Tuning a minibinder against an SDR family oxidoreductase

A tyrosine on a helix, flanked by alanine, leucine and valine side chains, was the most distinctive residue of this largely nonpolar site. The target was an SDR family oxidoreductase from Pseudomonadota, possibly a single domain of it, and the binder was a 76-residue helical miniprotein. All structures and binding effects described here were predicted by computation, not measured in experiments.

Target sequence: MERRGAAVAPGPIWTPLIPSTMPADTVANFGRQSPMKRPGQPAELAAAYVTLADPLSSYVSGATIAVTGGRPIL

Starting binder sequence: PSDAEVRAMIEAHTEALRIARKEFIAKGLRELRAIQTAVRAARSFLREMKREAPGLTRVQREMEREIRAIAALANQ

The two are predicted to dock like this:
Amino acid sequence: MERRGAAVAPGPIWTPLIPSTMPADTVANFGRQSPMKRPGQPAELAAAYVTLADPLSSYVSGATIAVTGGRPIL
Amino acid sequence: PSDAEVRAMIEAHTEALRIARKEFIAKGLRELRAIQTAVRAARSFLREMKREAPGLTRVQREMEREIRAIAALANQ
Repeated sequence: MERRGAAVAPGPIWTPLIPSTMPADTVANFGRQSPMKRPGQPAELAAAYVTLADPLSSYVSGATIAVTGGRPIL
Repeated sequence: PSDAEVRAMIEAHTEALRIARKEFIAKGLRELRAIQTAVRAARSFLREMKREAPGLTRVQREMEREIRAIAALANQ
């Protein structure tokens, strides 16, 4: 019995609720600690899930797909 | 992480899954094994968020609803 295990590890992802629910300083700095110096967008996170569902990605197993703007997963 | 940070992560994931579902439909990605790989990854993330912030039941249910909508693509 074999299973294709994978995970998705997001960094800071921008949504409209970030500026509506967080303090102004938090919003201004959101995602700036990443190497790309910006937050990701939901579409950039969605791409990881599309990749996992793509039959061309059938050899991906046991991996964690980082969507972090360059921050390493440890 | 704080409850606010966990809420933001769950809401980002829910929006990402909505986008991904539209892409699955557009690309004709309806095969059970392919869909289940994405569903398992999303459920694993949600399980972790439930451990981190068990009281955020509304946003957790919203994400679960999106996961189920993706899973249903394989049942057409």

The binder's first helix lay along the target helix bearing that tyrosine, Tyr49, while its second helix also reached toward the target's N-terminus. Each design introduced mutations into the baseline, meaning the best binder so far, and was compared with it.

1. Lys27Arg changed a residue in the binder's first helix that rested against target Val50. The design scored above the starting sequence and became the baseline. Arginine kept the Val50 contact, while binder Thr37 stopped packing against target Arg4. Arginine offers the same charge with a longer reach, but the contacts did not clearly explain the gain.

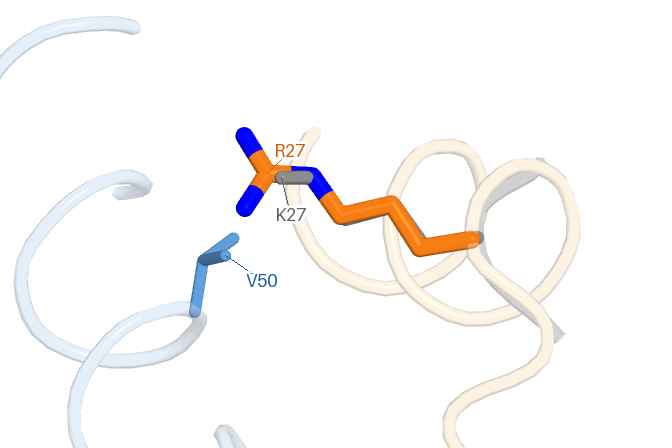
Lys27Arg beside target Val50, with the old side chain in gray, the new one in orange and the target in blue. Here and below, any dashes link polar atoms that lie close in one sampled model; some don't hold up in repeat predictions, and the text doesn't count them.

2. Phe24Tyr/Ala42Glu altered the first and second helices together. Binder Phe24 had touched target Tyr49, Val50 and Ala53, and binder Ala42 had also met Tyr49. The pair was computed to be strongly unfavorable and was dropped. The binder could not be placed reliably on the target. Adding a hydroxyl and a charge to a nonpolar patch may have been costly, though neither mutation was tested alone.

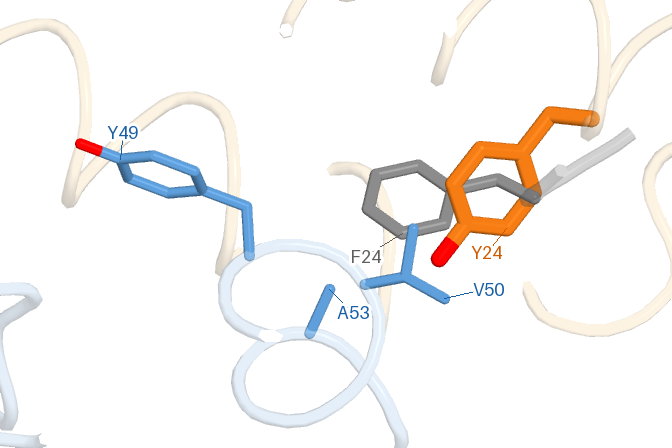
Phe24Tyr with target Tyr49, Val50 and Ala53.

3. Ala4Lys/Ala12Thr/Ala42Pro replaced binder alanines that had, respectively, grazed target Met22, leaned on Ile13 and sat against Tyr49. This design scored far below the baseline and was discarded, with no dependable bound arrangement to inspect. Proline lacks the backbone hydrogen that a helix needs, so distortion of the second helix was a plausible cause, but the other mutations could have contributed.

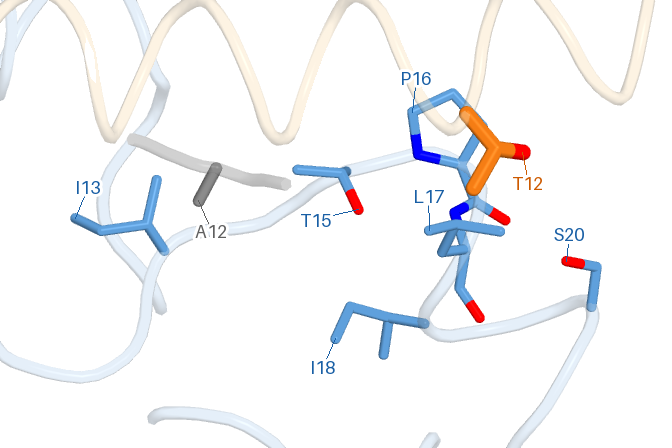
Ala12Thr, overlaid on the earlier design's pose, with target Ile13, Thr15, Pro16, Leu17, Ile18 and Ser20.

4. Phe45Val shortened a second-helix side chain whose ring lay against target Pro10. The mutation was computed to be unfavorable, and phenylalanine stayed. Valine only brushed target Val8 and Tyr49, and packing was also lost between binder His13, Ala20 and Arg27 and target Tyr49, Ala46 and Val50, respectively. Aromatic rings stack well on proline, and this one probably helped seat the wider interface.

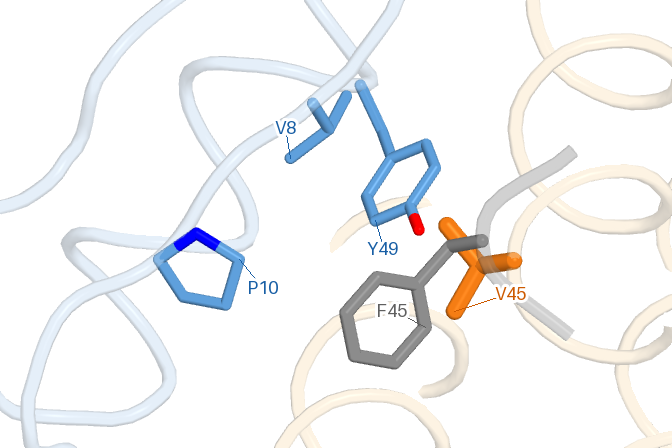
Phe45Val with target Val8, Pro10 and Tyr49.

5. Leu17Ala trimmed the binder's first-helix leucine, which pressed against target Tyr49. The result fell far below the baseline and was not kept. No trustworthy model of the complex emerged. Since this was the only mutation, it suggested that the interface depended on leucine covering the tyrosine ring, something alanine's methyl group would be too short to do.

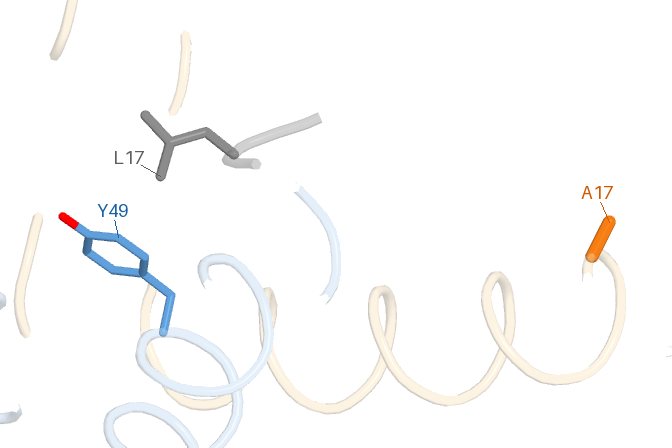
Binder Leu17Ala, overlaid on the earlier design's pose, beside target Tyr49.

6. Phe24Ile put a branched aliphatic side chain in place of the first-helix ring that contacted target Tyr49, Val50 and Ala53. It was computed to be favorable and was carried forward. Isoleucine kept Val50 and Ala53 but gave up Tyr49. Elsewhere, binder Arg7 gained contact with target Leu17, and binder Leu29 and Glu31 reached target Asp54 and Pro55, respectively. The smaller, still nonpolar residue may have let the binder settle closer at both ends of the site.

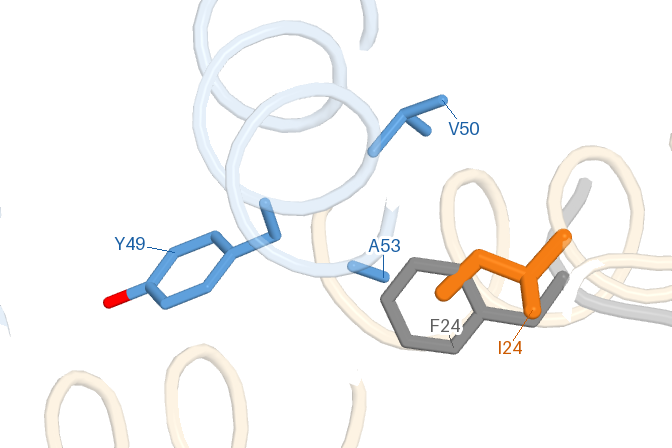
Phe24Ile with target Tyr49, Val50 and Ala53.

7. In Ile19Pro/Ala34Ile, the first-helix isoleucine being replaced had covered target Pro42, Ala43 and Ala46, and the second-helix alanine had nestled against target Ala53, Asp54 and Pro55. The design scored far below the baseline and was set aside. Its position on the target was too uncertain to read contacts from. Proline could have bent the first helix, isoleucine could have crowded a tight spot, or both.

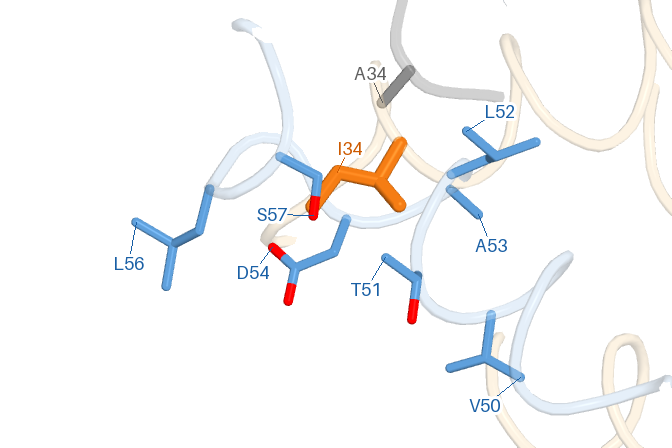
Ala34Ile, overlaid on the earlier design's pose, with target residues including Leu52, Ala53 and Asp54.

8. Glu11Gln/Glu31Asp/Ala69Arg spanned the binder. Glu11 in the first helix had touched target Leu17, Glu31 in the following loop had touched target Pro55, and Ala69 in the third helix had no consistent target partner. Together the mutations scored above the baseline, and all were adopted. Gln11 kept its contact and added a hydrogen bond to target Thr15, Asp31 stayed on Pro55, and Arg69 made no lasting contact. The hydrogen bond offered one explanation, although its contribution was not isolated.

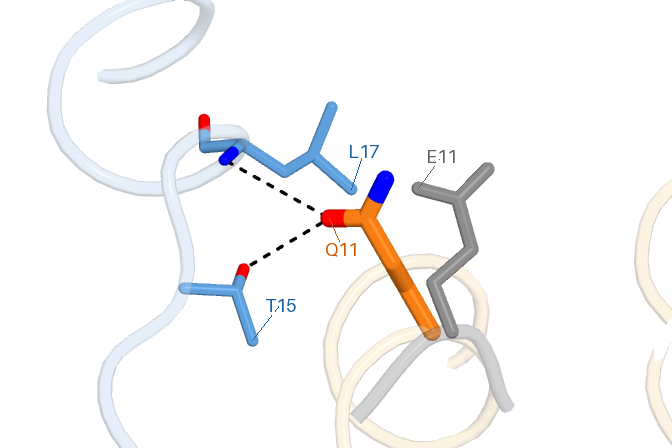
Glu11Gln with target Thr15 and Leu17.

9. Leu17Lys exchanged the binder leucine lying against target Tyr49 for a long, positively charged residue. This was computed to be strongly unfavorable, so leucine remained. As with alanine, the prediction settled on no credible complex. Length alone was apparently insufficient: the position seemed to need nonpolar bulk, and burying lysine's charge would mean stripping away its water.

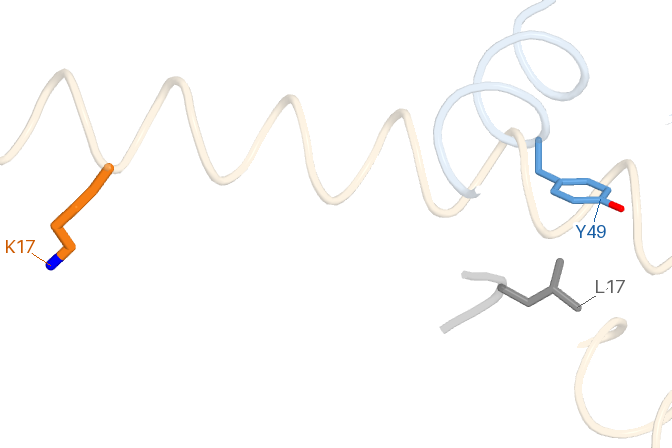
Binder Leu17Lys, overlaid on the earlier design's pose, beside target Tyr49.

10. Asp31Gln lengthened and neutralized the binder loop residue in contact with target Pro55. The design scored below the baseline, which kept its aspartate. Glutamine still met Pro55, so the contacts left the difference unexplained. Aspartate often stabilizes the start of a helix, and it may have done so here, just ahead of the second helix.

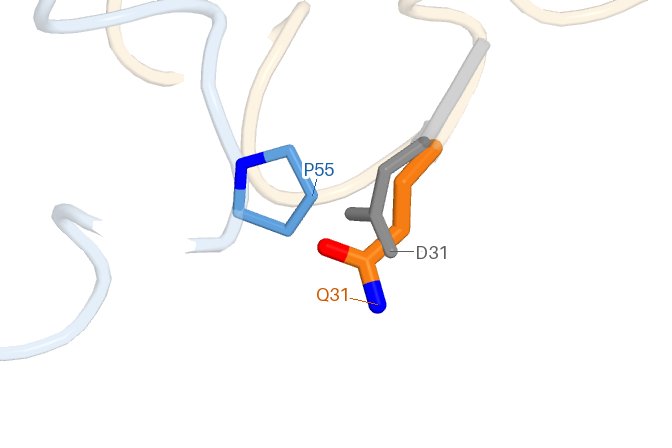
Asp31Gln beside target Pro55.

11. Arg27Asp reversed the charge of the first-helix residue resting on target Val50. The swap was computed to be unfavorable and was rejected. Aspartate only skimmed the valine. Lysine and arginine both have long hydrocarbon stems that can lie against a nonpolar surface, so lost reach was a likely cause, though the charge may also have mattered.

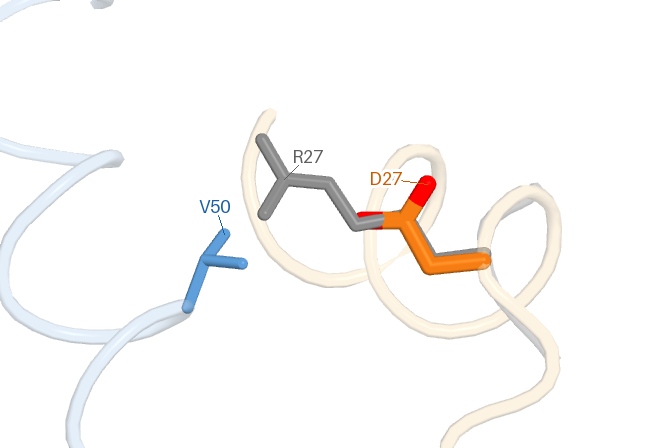
Arg27Asp beside target Val50.

12. Arg40Ile removed a second-helix arginine that hydrogen-bonded to the backbone of target Arg4 while sitting near the positive charge of target Arg3. It scored about level with the baseline, which was retained. Isoleucine lost the hydrogen bond and lay against Arg3, while binder Arg33 and Ala41 gained contacts with target Met1 and Ala7, respectively. New packing and relief from repulsion may have offset the missing bond.

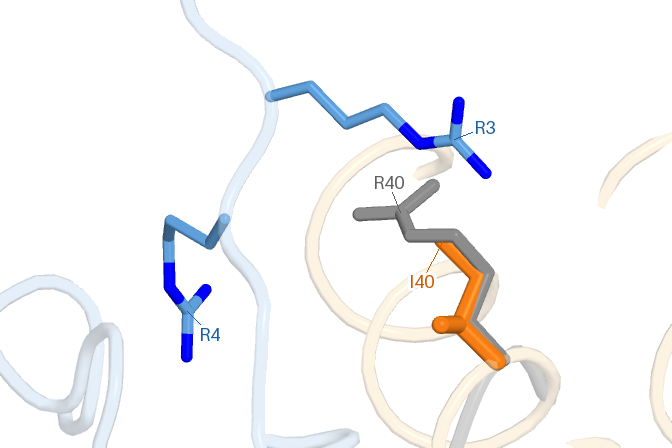
Arg40Ile with target Arg3 and Arg4.

13. Gln11Phe/Leu32Pro replaced the binder glutamine that hydrogen-bonded to target Thr15 and touched target Leu17, along with a second-helix leucine that had no regular target contact. The pair was computed to be favorable and formed the new baseline. Phe11 lay against both Thr15 and Leu17, while Pro32 likewise found no steady partner. The ring's broad nonpolar face may have outweighed the hydrogen bond, and proline can suit a helix's first turn, where its missing backbone hydrogen matters little. Either mutation could have supplied the gain.

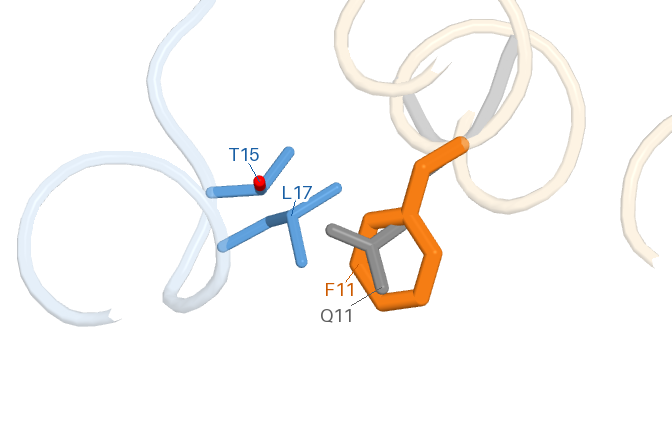
Gln11Phe with target Thr15 and Leu17.

14. His13Tyr/Glu15Asp/Ala34Leu involved both contacting helices. Binder His13 had touched target Pro10, Leu45 and Tyr49, hydrogen-bonding to the last. Binder Glu15 had met target Pro42, and binder Ala34 had met target Ala53, Asp54 and Pro55. The design scored below the baseline and went no further. Tyr13 and Asp15 preserved their predecessors' contacts, whereas Leu34 traded Asp54 for target Arg4. Binder Ala12, Ala16 and Leu29 picked up target Thr15, Pro42 and Ala53, respectively, but binder Asp31 lost Pro55, and binder Thr37 and Ala38 lost target Leu52. The bulkier leucine may have lifted the second helix, although the accompanying mutations prevented a firm assignment.

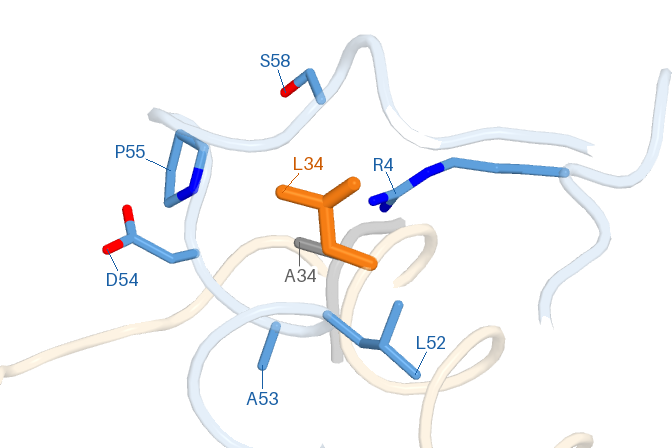
Ala34Leu with target Arg4, Leu52, Ala53, Asp54, Pro55 and Ser58.

15. Arg40His changed the binder arginine that lay near target Arg3 and bonded to the backbone of target Arg4. The effect was computed to be roughly neutral, and arginine stayed. Histidine made only glancing contact with target Arg4, Gly5 and Ala6, while binder Ala41 gained target Ala7. As with isoleucine, losing both a hydrogen bond and a repulsion may have left little net change.

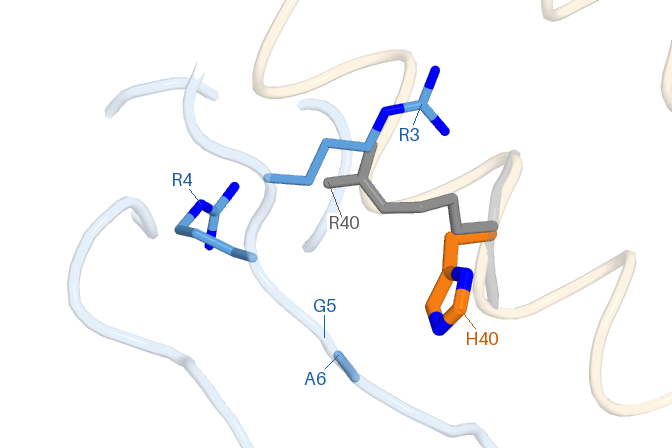
Arg40His with target Arg3, Arg4, Gly5 and Ala6.

16. Ala16Phe placed a large ring where a first-helix methyl group had met target Leu45 and Ala46. It scored far below the baseline and was not adopted. Phenylalanine contacted target Ile13, Pro42 and Leu45, the very residues that binder Ala12, Glu15 and His13, respectively, ceased to pack against. The ring probably acted as a wedge, making its own contacts at its neighbors' expense.

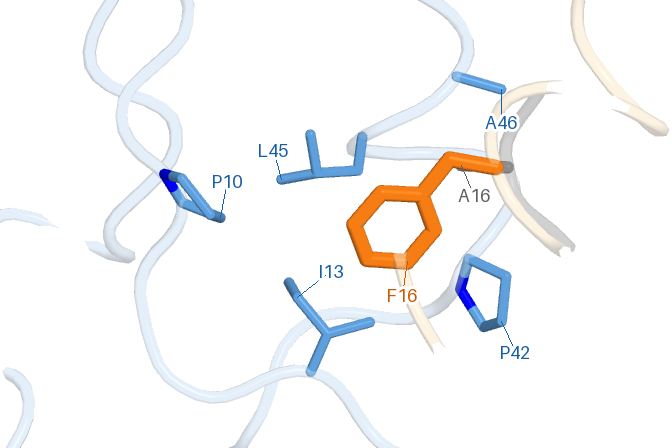
Ala16Phe with target Pro10, Ile13, Pro42, Leu45 and Ala46.

The best binder overall was design 13, which scored far above the start and had a confidently predicted interface. Relative to the starting sequence, it carried Glu11Phe/Phe24Ile/Lys27Arg/Glu31Asp/Leu32Pro/Ala69Arg.

Final binder sequence: PSDAEVRAMIFAHTEALRIARKEIIARGLRDPRAIQTAVRAARSFLREMKREAPGLTRVQREMEREIRRIAALANQ

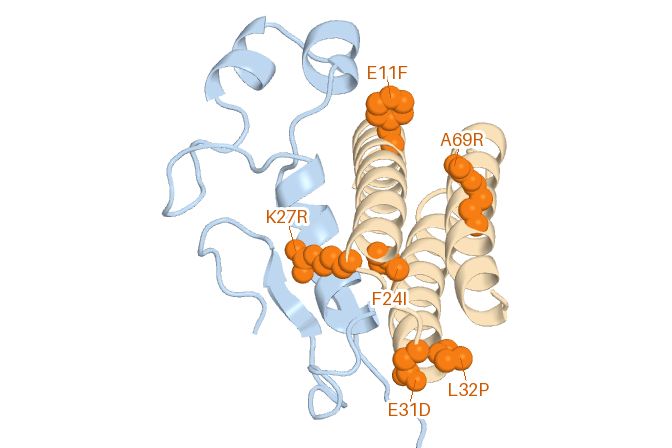
The final complex, with the target in pale blue, the binder in pale orange and side chains that differ from the start as orange spheres.

For this target, the predictions favored a closely fitted, mostly nonpolar face. At its center, they preferred binder Leu17 against target Tyr49, the ring of binder Phe45 against target Pro10, and a small binder Ala16 against target Leu45 and Ala46. Binder His13 supplied a hydrogen bond to Tyr49, and binder Ile19, Ala34 and Ala42 filled out the interface, though these were never mutated alone.

Around that center, the predictions favored isoleucine over phenylalanine at binder position 24, a long arginine at 27 beside target Val50, and aspartate over glutamine at 31. Phenylalanine at 11, facing target Thr15 and Leu17, was favored in combination with proline at 32, while position 40 accepted arginine, isoleucine or histidine about equally. The clearest changes to avoid, as modelled, were shrinking or charging position 17, shrinking 45 and putting a bulky ring at 16. Combined mutations also argued, less firmly, against proline within the contacting helices, larger residues at 34 and added polarity beside target Tyr49.